The target was an SGNH hydrolase-type esterase domain-containing protein from Enterococcus.

Target sequence: MICLNRYVSKNHDAENGKIVFAGSSLMEEFPLEQLFLDKEIIVYNRGISGATSKDYLEIFDRLILSIQPVHLLINIGSNDLADECFEDSHLLDSYRQIFSKLKKSLPQCAVTFIKFYPVNTGIMQDVSKKQGEQWLLQASKYRINSRVIEASEKISKLADSNGYETIEVNNLLIDETKQLDALNTKDGIHLTEAAYRKIFPLIYQHVDLVRKVNKEASDGKK

Starting minibinder sequence: MAPSERFLREFARENGLTVISAKIRTSPEEIKIRARFRDPDGEEQEYEFIERRGDDDRVVIRRL

Folding the sequences together gives this model.
């Protein structure tokens, strides 16, 4: 059971108009706040380990909209893919509602969908046997790269139709077999610190570019 | 400054265009900026600026 209220309490010290990152464990474990601080940029990490897109939708107003981000980067939904009862339509419906809320409440907010990271189902299975992690074995049956890629493409099309941005980092993370490289993961899903440091420059570049281009457009309107 | 950003700014300046908005796609292989501009006659134009990584001096510009 996820205690969602503890994540909302992080907003007590948050300022409006900043950059916010949304997602699940892969986002929560990303040391974005420190990495961006080294670039003199304040960001807020609002990743929630174990959260599905529906969980995130239910708390979205209190967790995200209340701090009025100028740029939201979102990567929620990979836990949905680990569910036996997963249907693309439910994930896409969550994203439609999230994007509808953003358009309605924060029409000036830049939005970037970060495509889901690859997995390594062989490693997931090996680790589950060695550590007795039933959830990882269960996930390895459904959270496979073909479904991960297909879901990312559908959400990316939805983002594009809303005028939103995308980032893909996956070719930095995969091996020759197109699985998440063993060097980039401990359990076939979660990234190592080295893997996060490998993909961060591309995320920083994107965030910086969006900020500069949006300032150019704003200055032109004055 | 990224080459695609530099080319976008220079292109706008050289052609008297004002940036209205832009949409950015970022990947390990390329940065793609799709930008909407207003020309001096008040008409909107849309261009795509494509930067391939490892070929920083060559940005492809396409009118959409």
């Amino acid at each position: 059971m996820i205690c969602l209220n503890r994540y909302v309490s992080k907003n007590h010290d948050a300022e409006n108009g900043k950059i916010v990152f949304a997602g699940s464990s892969l986002m929560e474990e990303f040391p974005l706040e420190q990495l961006f601080l080294d670039k003199e940029i304040i960001v807020y990490n609002r990743g929630i380990s174990g959260a599905t897109s529906k969980d995130y939708l239910e708390i979205f107003d209190r967790l995200i909209l209340s701090i009025q981000p100028v740029h939201l980067l979102i990567n929620i939904g990979s836990n949905d893919l680990a569910d036996e009862c997963f249907e693309d339509s439910h994930l896409l419906d969550s994203y439609r509602q999230i994007f509808s809320k953003l358009k309605k409440s924060l029409p000036q907010c830049a939005v970037t969908f970060i495509k889901f990271y690859p997995v390594n189902t062989g490693i997931m299975q090996d680790v589950s046997k060695k550590q007795g992690e039933q959830w990882l074995l269960q996930a390895s049956k459904y959270r496979i790269n073909s479904r991960v890629i297909e879901a990312s493409e559908k959400i990316s099309k939805l983002a594009d139709s809303n005028g939103y941005e995308t980032i893909e980092v996956n070719n930095l993370l995969i091996d020759e077999t197109k699985q998440l490289d063993a060097l980039n993961t401990k359990d076939g899903i979660h990234l190592t610190e080295a893997a996060y440091r490998k993909i961060f420059p591309l995320i920083y570049q994107h965030v910086d570019l969006v900020r500069k281009v949006n300032k150019e457009a704003s200055d032109g309107k004055k | 400054m990224a080459p695609s950003e530099r080319f976008l700014r220079e292109f706008a300046r050289e052609n008297g265009l004002t940036v209205i908005s832009a949409k950015i796609r970022t990947s390990p292989e390329e940065i793609k900026i799709r930008a909407r501009f207003r020309d001096p006659d008040g008409e909107e134009q849309e261009y795509e600026f494509i930067e391939r990584r490892g070929d920083d001096d060559r940005v492809v510009i396409r009118r959409l």

All structures and binding outcomes here were computed, not measured.

## Variant 1: R25K

The predicted annotation for R25K was affinity-neutral, so the starting design remained the parent. R25, on the binder's first strand, formed a salt bridge with target D160. Lysine made the same bridge, suggesting that either positive side chain could serve.

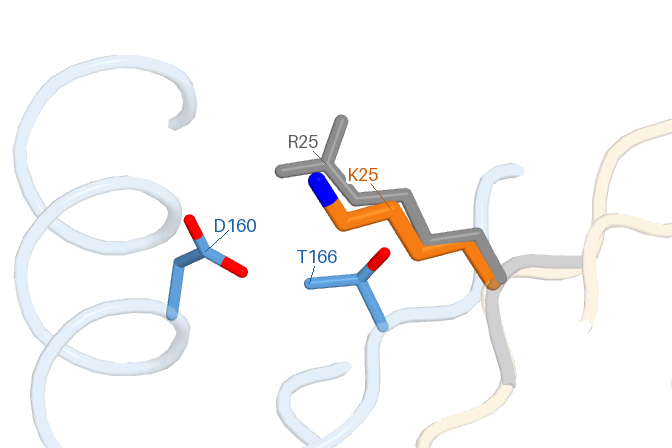
R25K near target D160 and T166, with the old side chain in gray, the new one in orange and target residues in blue. Each close-up shows one of several predicted models, with close polar atoms joined by dashes; the text follows the consensus of the predictions, so the two can differ.

## Variant 2: T26M

By the model's reckoning, T26M was a far weaker binder than the parent and was dropped. Binder T26, on the first strand, made backbone hydrogen bonds with target T166 and E168, lay against I167 and L202, and hydrogen-bonded to H206. The variant could not be placed reliably. Methionine is longer and has no hydroxyl, either of which may have disturbed this site.

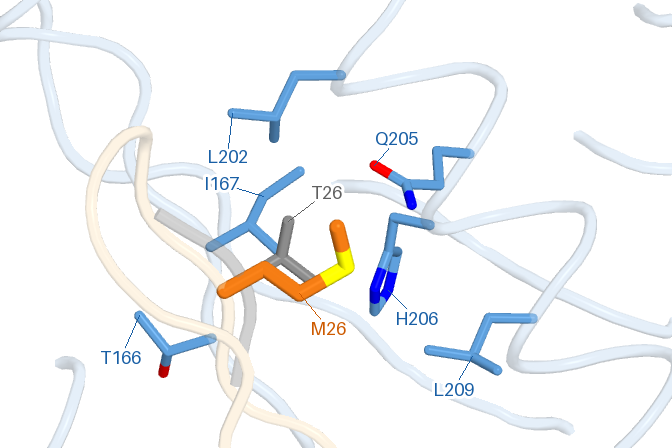
T26M with target T166, I167, L202 and H206.

## Variant 3: I31A

I31A greatly diminished predicted binding and was not kept. I31, on the binder's second strand, rested against target Q205. With alanine, no convincing complex emerged. That one contact hardly explained so large a loss; isoleucine may also have supported the binder's own fold.

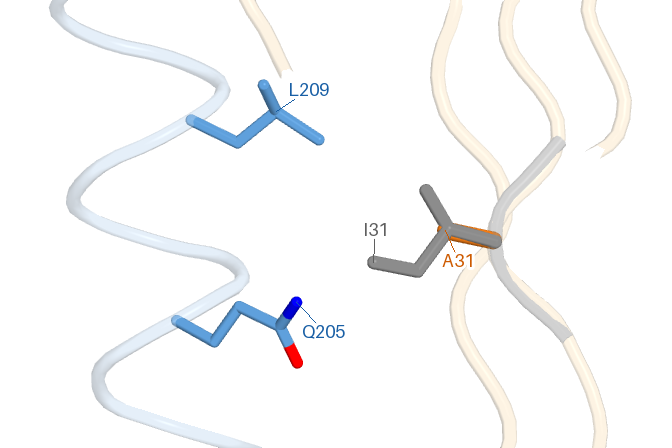
I31A beside target Q205 and L209.

## Variant 4: I24T

I24T was annotated as sharply reducing predicted affinity and was discarded. The backbone of binder I24 hydrogen-bonded to target E165 and T166, while its side chain nestled among H206, L209, V210 and V213. The variant's binding mode was uncertain. Threonine's polar hydroxyl was probably a poor match for this largely hydrophobic patch.

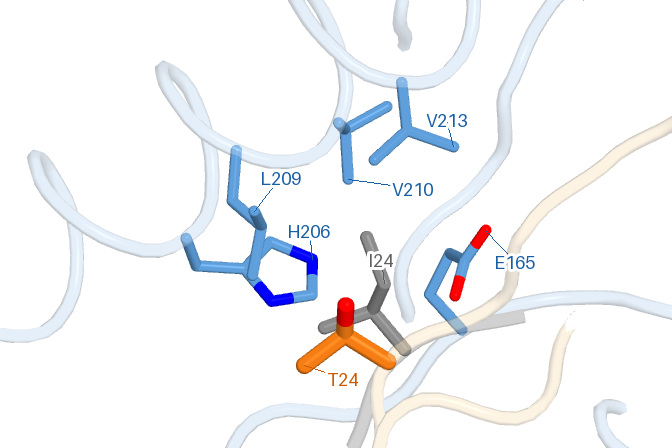
I24T, overlaid on the parent's pose, with target H206, L209, V210 and V213.

## Variant 5: A2Y

The model rated A2Y a stronger binder, and it became the parent. A2, in the binder's N-terminal loop, had only grazed target Q205. Tyrosine lay along Q205, D208 and L209 and hydrogen-bonded to D208, while binder R53 gained contact with target L202. The ring likely covered helix surface beyond alanine's reach, with its hydroxyl suited to the aspartate.

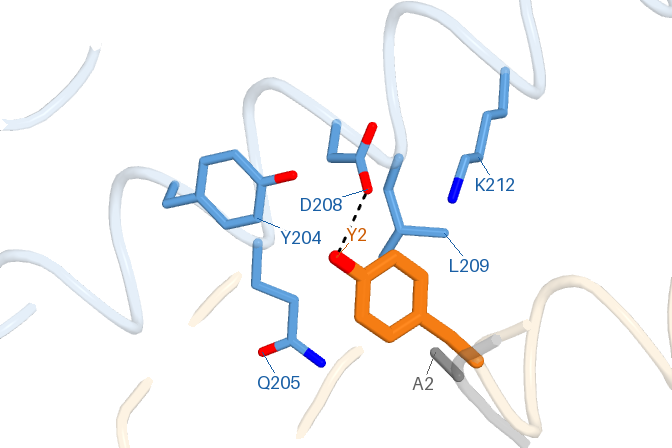
A2Y with target Q205, D208, L209 and K212.

## Variant 6: P28K

With P28K, predicted binding fell steeply, and the parent was retained. P28, in the loop after the binder's first strand, was tucked against target V169, N171, L172 and L202. The model found no dependable arrangement for the variant. A long, charged side chain probably fitted badly into this mostly nonpolar spot.

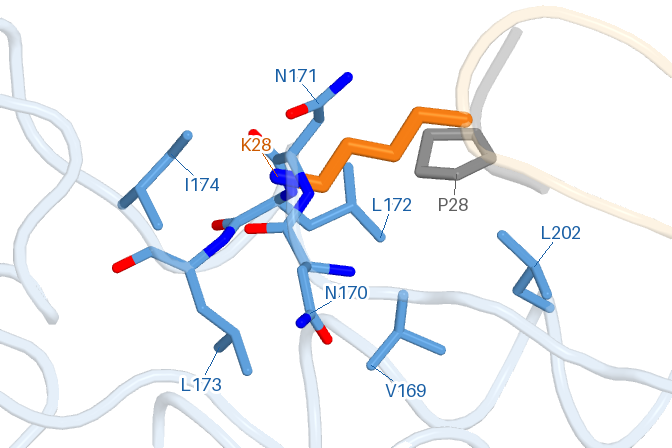
P28K, overlaid on the parent's pose, with target V169, N171, L172 and L202.

## Variant 7: S27D

The computed annotation for S27D was strongly affinity-reducing, and the change was dropped. S27, at the end of the binder's first strand, only brushed target E168 and L202. Aspartate left the complex poorly defined. Repulsion from E168 was a plausible cause, though serine's sparse contacts offered little evidence.

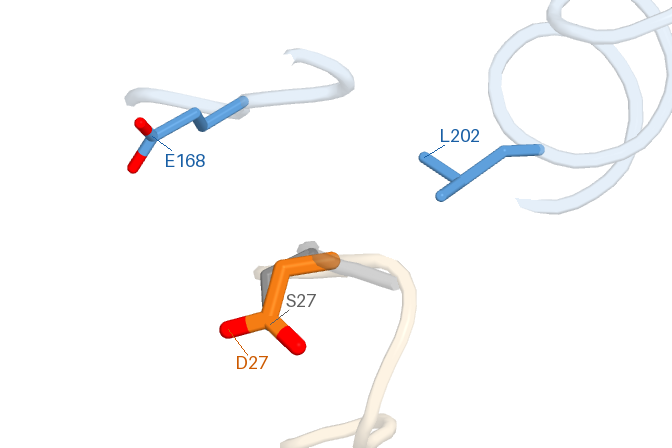
S27D near target E168 and L202.

## Variant 8: T26V

In the model, T26V bound far more weakly than the parent and was set aside. Binder T26 paired through its backbone with target T166 and E168, touched L202 and hydrogen-bonded to H206. Valine gave no reliable pose despite having nearly the same shape. Together with T26M, this pointed to the hydroxyl and its bond to H206 as important.

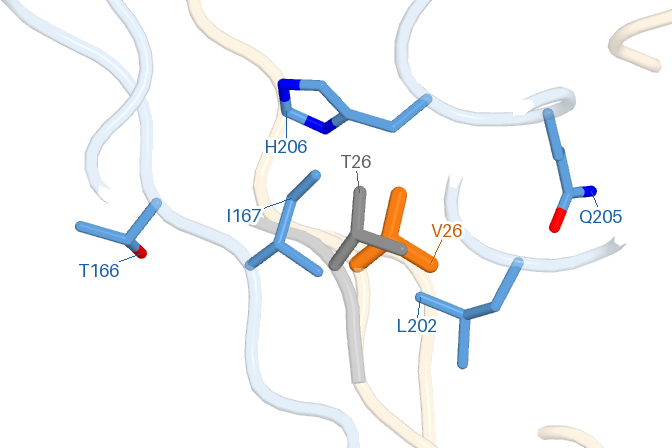
T26V, overlaid on the parent's pose, with target T166, L202 and H206.

## Variant 9: K23V

K23V enhanced predicted binding and joined A2Y in the parent. K23, on the binder's first strand, had formed a salt bridge with target D160 and touched G163 and Y164. Valine sat against G163 and E165 instead, and binder R34 now bridged to D160. Valine's preference for strands may have steadied the pairing with the target while R34 replaced the lost charge interaction.

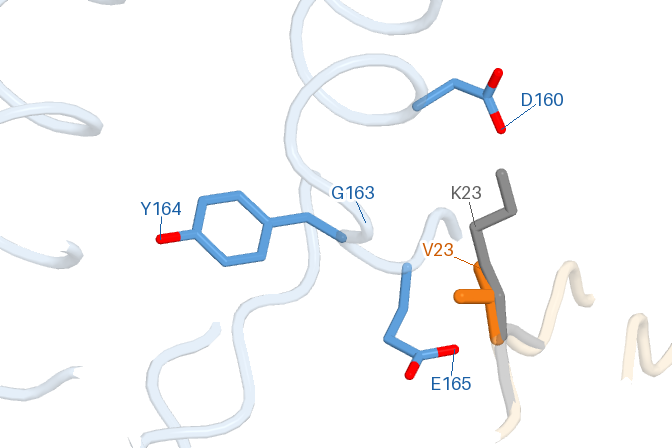
K23V with target D160, G163, Y164 and E165.

## Variant 10: P28A

P28A was annotated as neutral for predicted affinity and was not adopted. Of the binder proline's contacts with target V169, N171, L172 and L202, alanine kept only L172. However, it added a backbone hydrogen bond with E168, and binder R25 gained contact with target T166 and a hydrogen bond to the Y164 backbone. These gains may have offset the losses.

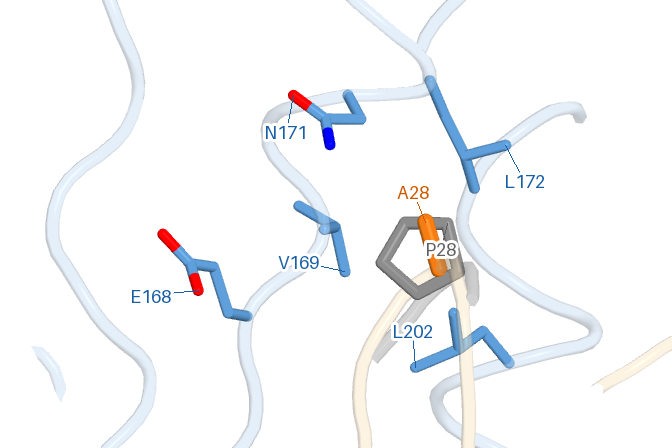
P28A with target E168, V169, N171, L172 and L202.

## Variant 11: I20V

By the model's estimate, I20V bound about as well as the parent, which stayed in place. On the binder's first strand, isoleucine and valine alike only skimmed target A217 and K221. Removing one carbon at the fringe of the interface apparently cost little.

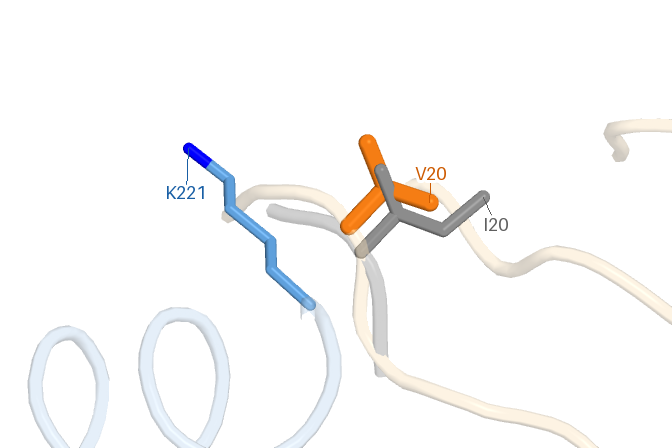
I20V near target K221.

## Variant 12: R53E

Predicted binding was much diminished by R53E, so it was discarded. R53, in a binder loop, hydrogen-bonded to target Q205. The glutamate variant could not be positioned with confidence. Shortening the side chain and reversing its charge may have broken that bond and put an acid against an already acidic surface.

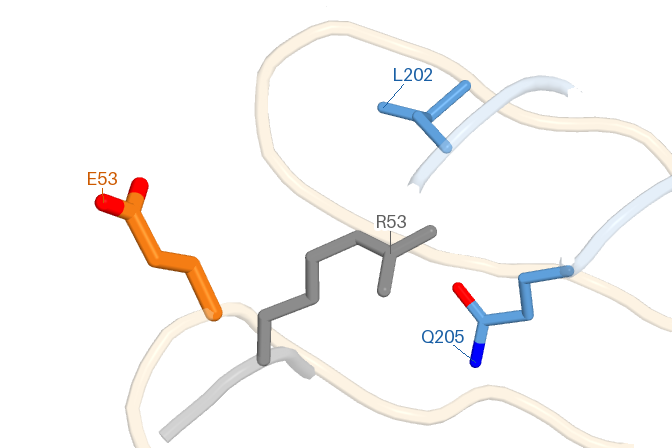
R53E, overlaid on the parent's pose, with target L202 and Q205.

## Variant 13: I24V

The predicted annotation for I24V was affinity-enhancing, and it was carried forward with A2Y and K23V. Binder V24 kept the backbone pairing with target T166 and the contacts with H206, L209 and V210. It touched E165 without the earlier hydrogen bond and no longer reached V213, which binder A22 now contacted. The smaller side chain may have let the strand settle more comfortably. Since valine resembles threonine in shape, the I24T result probably reflected polarity rather than size.

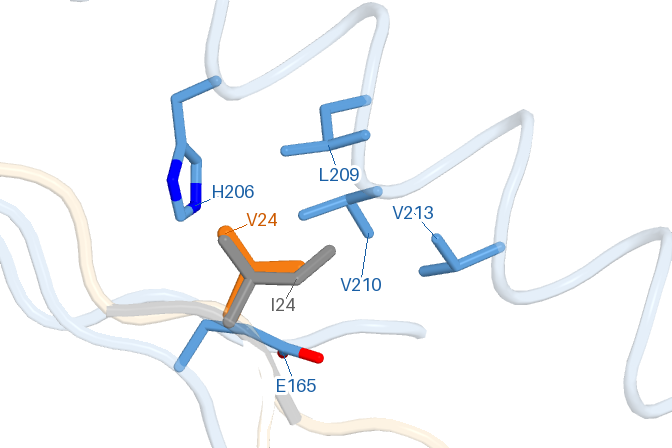
I24V with target E165, H206, L209, V210 and V213.

## Variant 14: R25K

On the updated parent, the model again judged R25K a comparable binder, and it was not kept. Binder R25 now made only glancing contact with target D160 and T166, whereas lysine formed a salt bridge with D160. The bridge brought no clear benefit, perhaps because it was exposed to solvent.

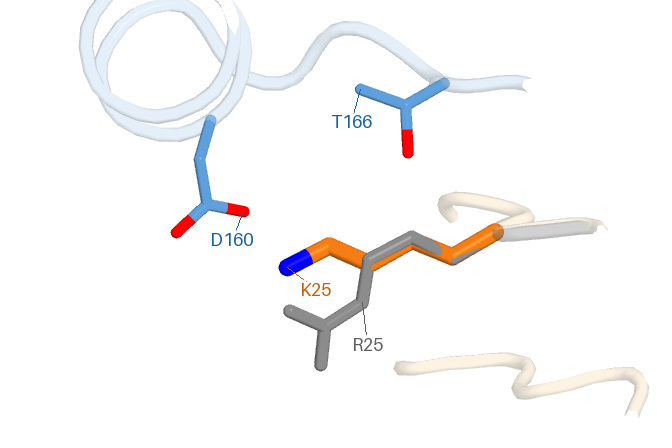
R25K in the updated parent, near target D160 and T166.

## Variant 15: T26M

T26M was examined again; it severely weakened predicted binding and was dropped. Binder T26 still paired with target T166 and E168 and hydrogen-bonded to H206, and methionine again yielded no trustworthy complex. The apparent need for threonine's hydroxyl had outlasted the changes nearby.

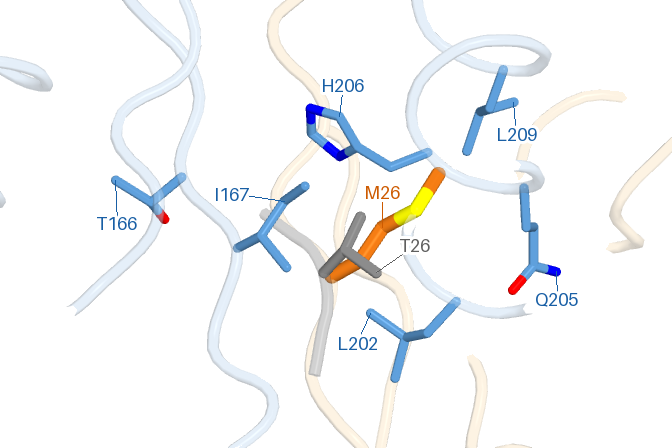
T26M, overlaid on the parent's pose, with target T166, L202 and H206.

## Variant 16: Y2I

Y2I was annotated as greatly reducing computed affinity, and tyrosine stayed. Binder Y2 lay across target Q205, D208, L209 and K212 and hydrogen-bonded to D208. Isoleucine, with neither ring nor hydroxyl, left the pose uncertain. Lost contacts did not fully explain this, since the starting design had a defined interface with alanine here. The branched side chain may itself have fitted poorly.

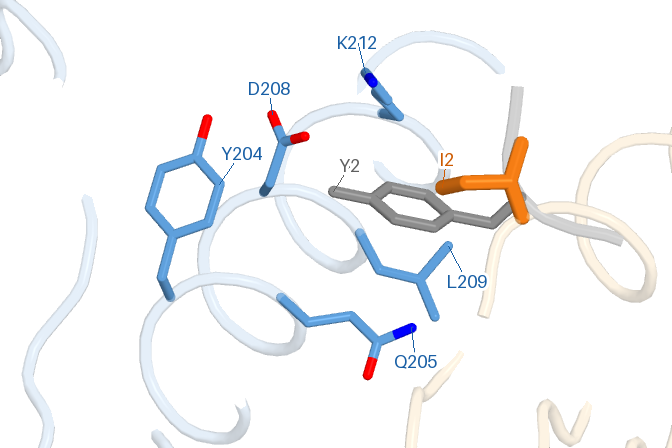
Y2I, overlaid on the parent's pose, with target Q205, D208, L209 and K212.

## Variant 17: I20L

The model placed I20L about level with the parent, which was retained. Like isoleucine, leucine at binder position 20 had only marginal contact with target A217 and K221, so moving the branch point seemed to matter little.

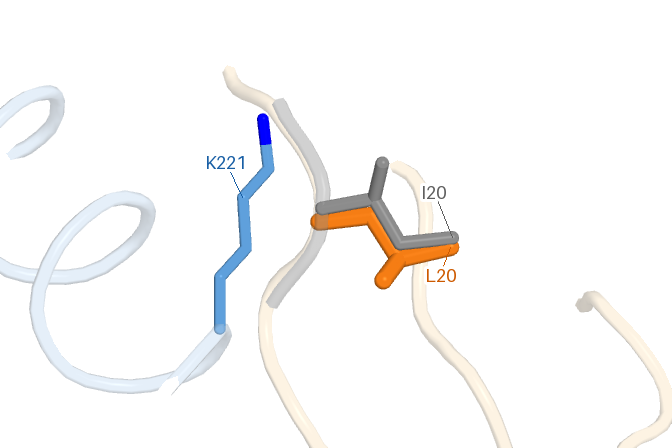
I20L near target K221.

## Variant 18: I20V

Predicted binding was essentially unaffected by I20V on this parent too, and it was not adopted. Binder V20 still grazed target A217 but lost the faint contact with K221, consistent with a peripheral position.

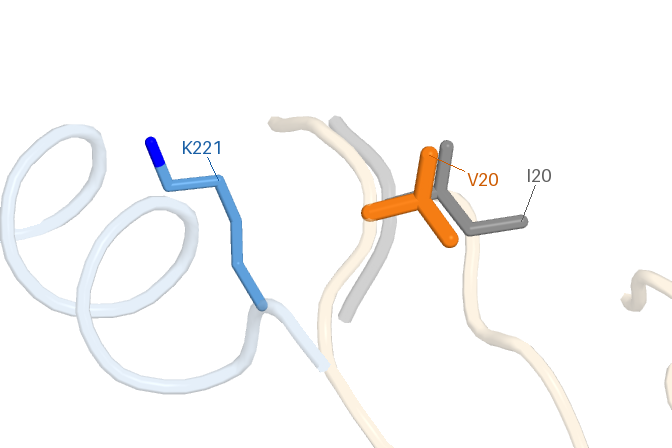
I20V in the updated parent, near target K221.

## The final design and what the predictions favored

The best design was variant 13, carrying A2Y, K23V and I24V. It was predicted to bind far better than the starting design, with a confidently modelled interface.

Final sequence: MYPSERFLREFARENGLTVISAVVRTSPEEIKIRARFRDPDGEEQEYEFIERRGDDDRVVIRRL

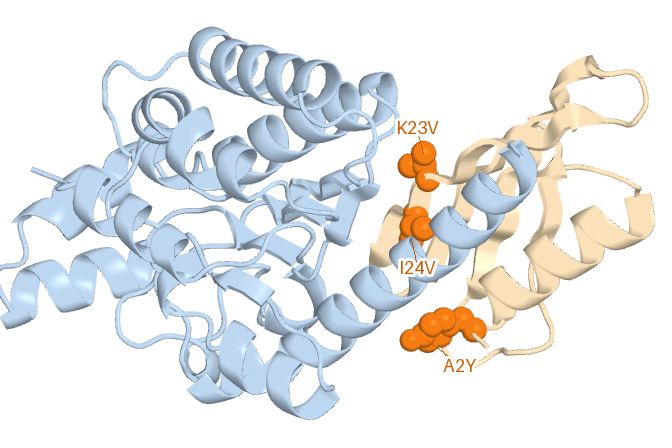
The final complex, with the target in pale blue, the binder in pale orange and side chains that differ from the start as orange spheres.

The predictions favored a binder strand paired through its backbone with target T166 and E168, with side chains laid against the adjacent helix. Binder position 24 needed a hydrophobic residue facing target H206, L209 and V210, with valine best among those tried. Position 26 needed threonine, probably for its bond to target H206. Elsewhere on the binder, the model preferred tyrosine at 2 beside target D208, valine at 23 with R34 meeting target D160, and I31 and R53 against target Q205. Position 28 accepted compact proline or alanine. Position 25 took arginine or lysine, and position 20 took isoleucine, leucine or valine.

The changes to avoid in the binder, according to the predictions, were a polar side chain at 24, loss of the hydroxyl at 26, a long charged residue at 28, acids at 27 or 53, alanine at 31 and isoleucine at 2.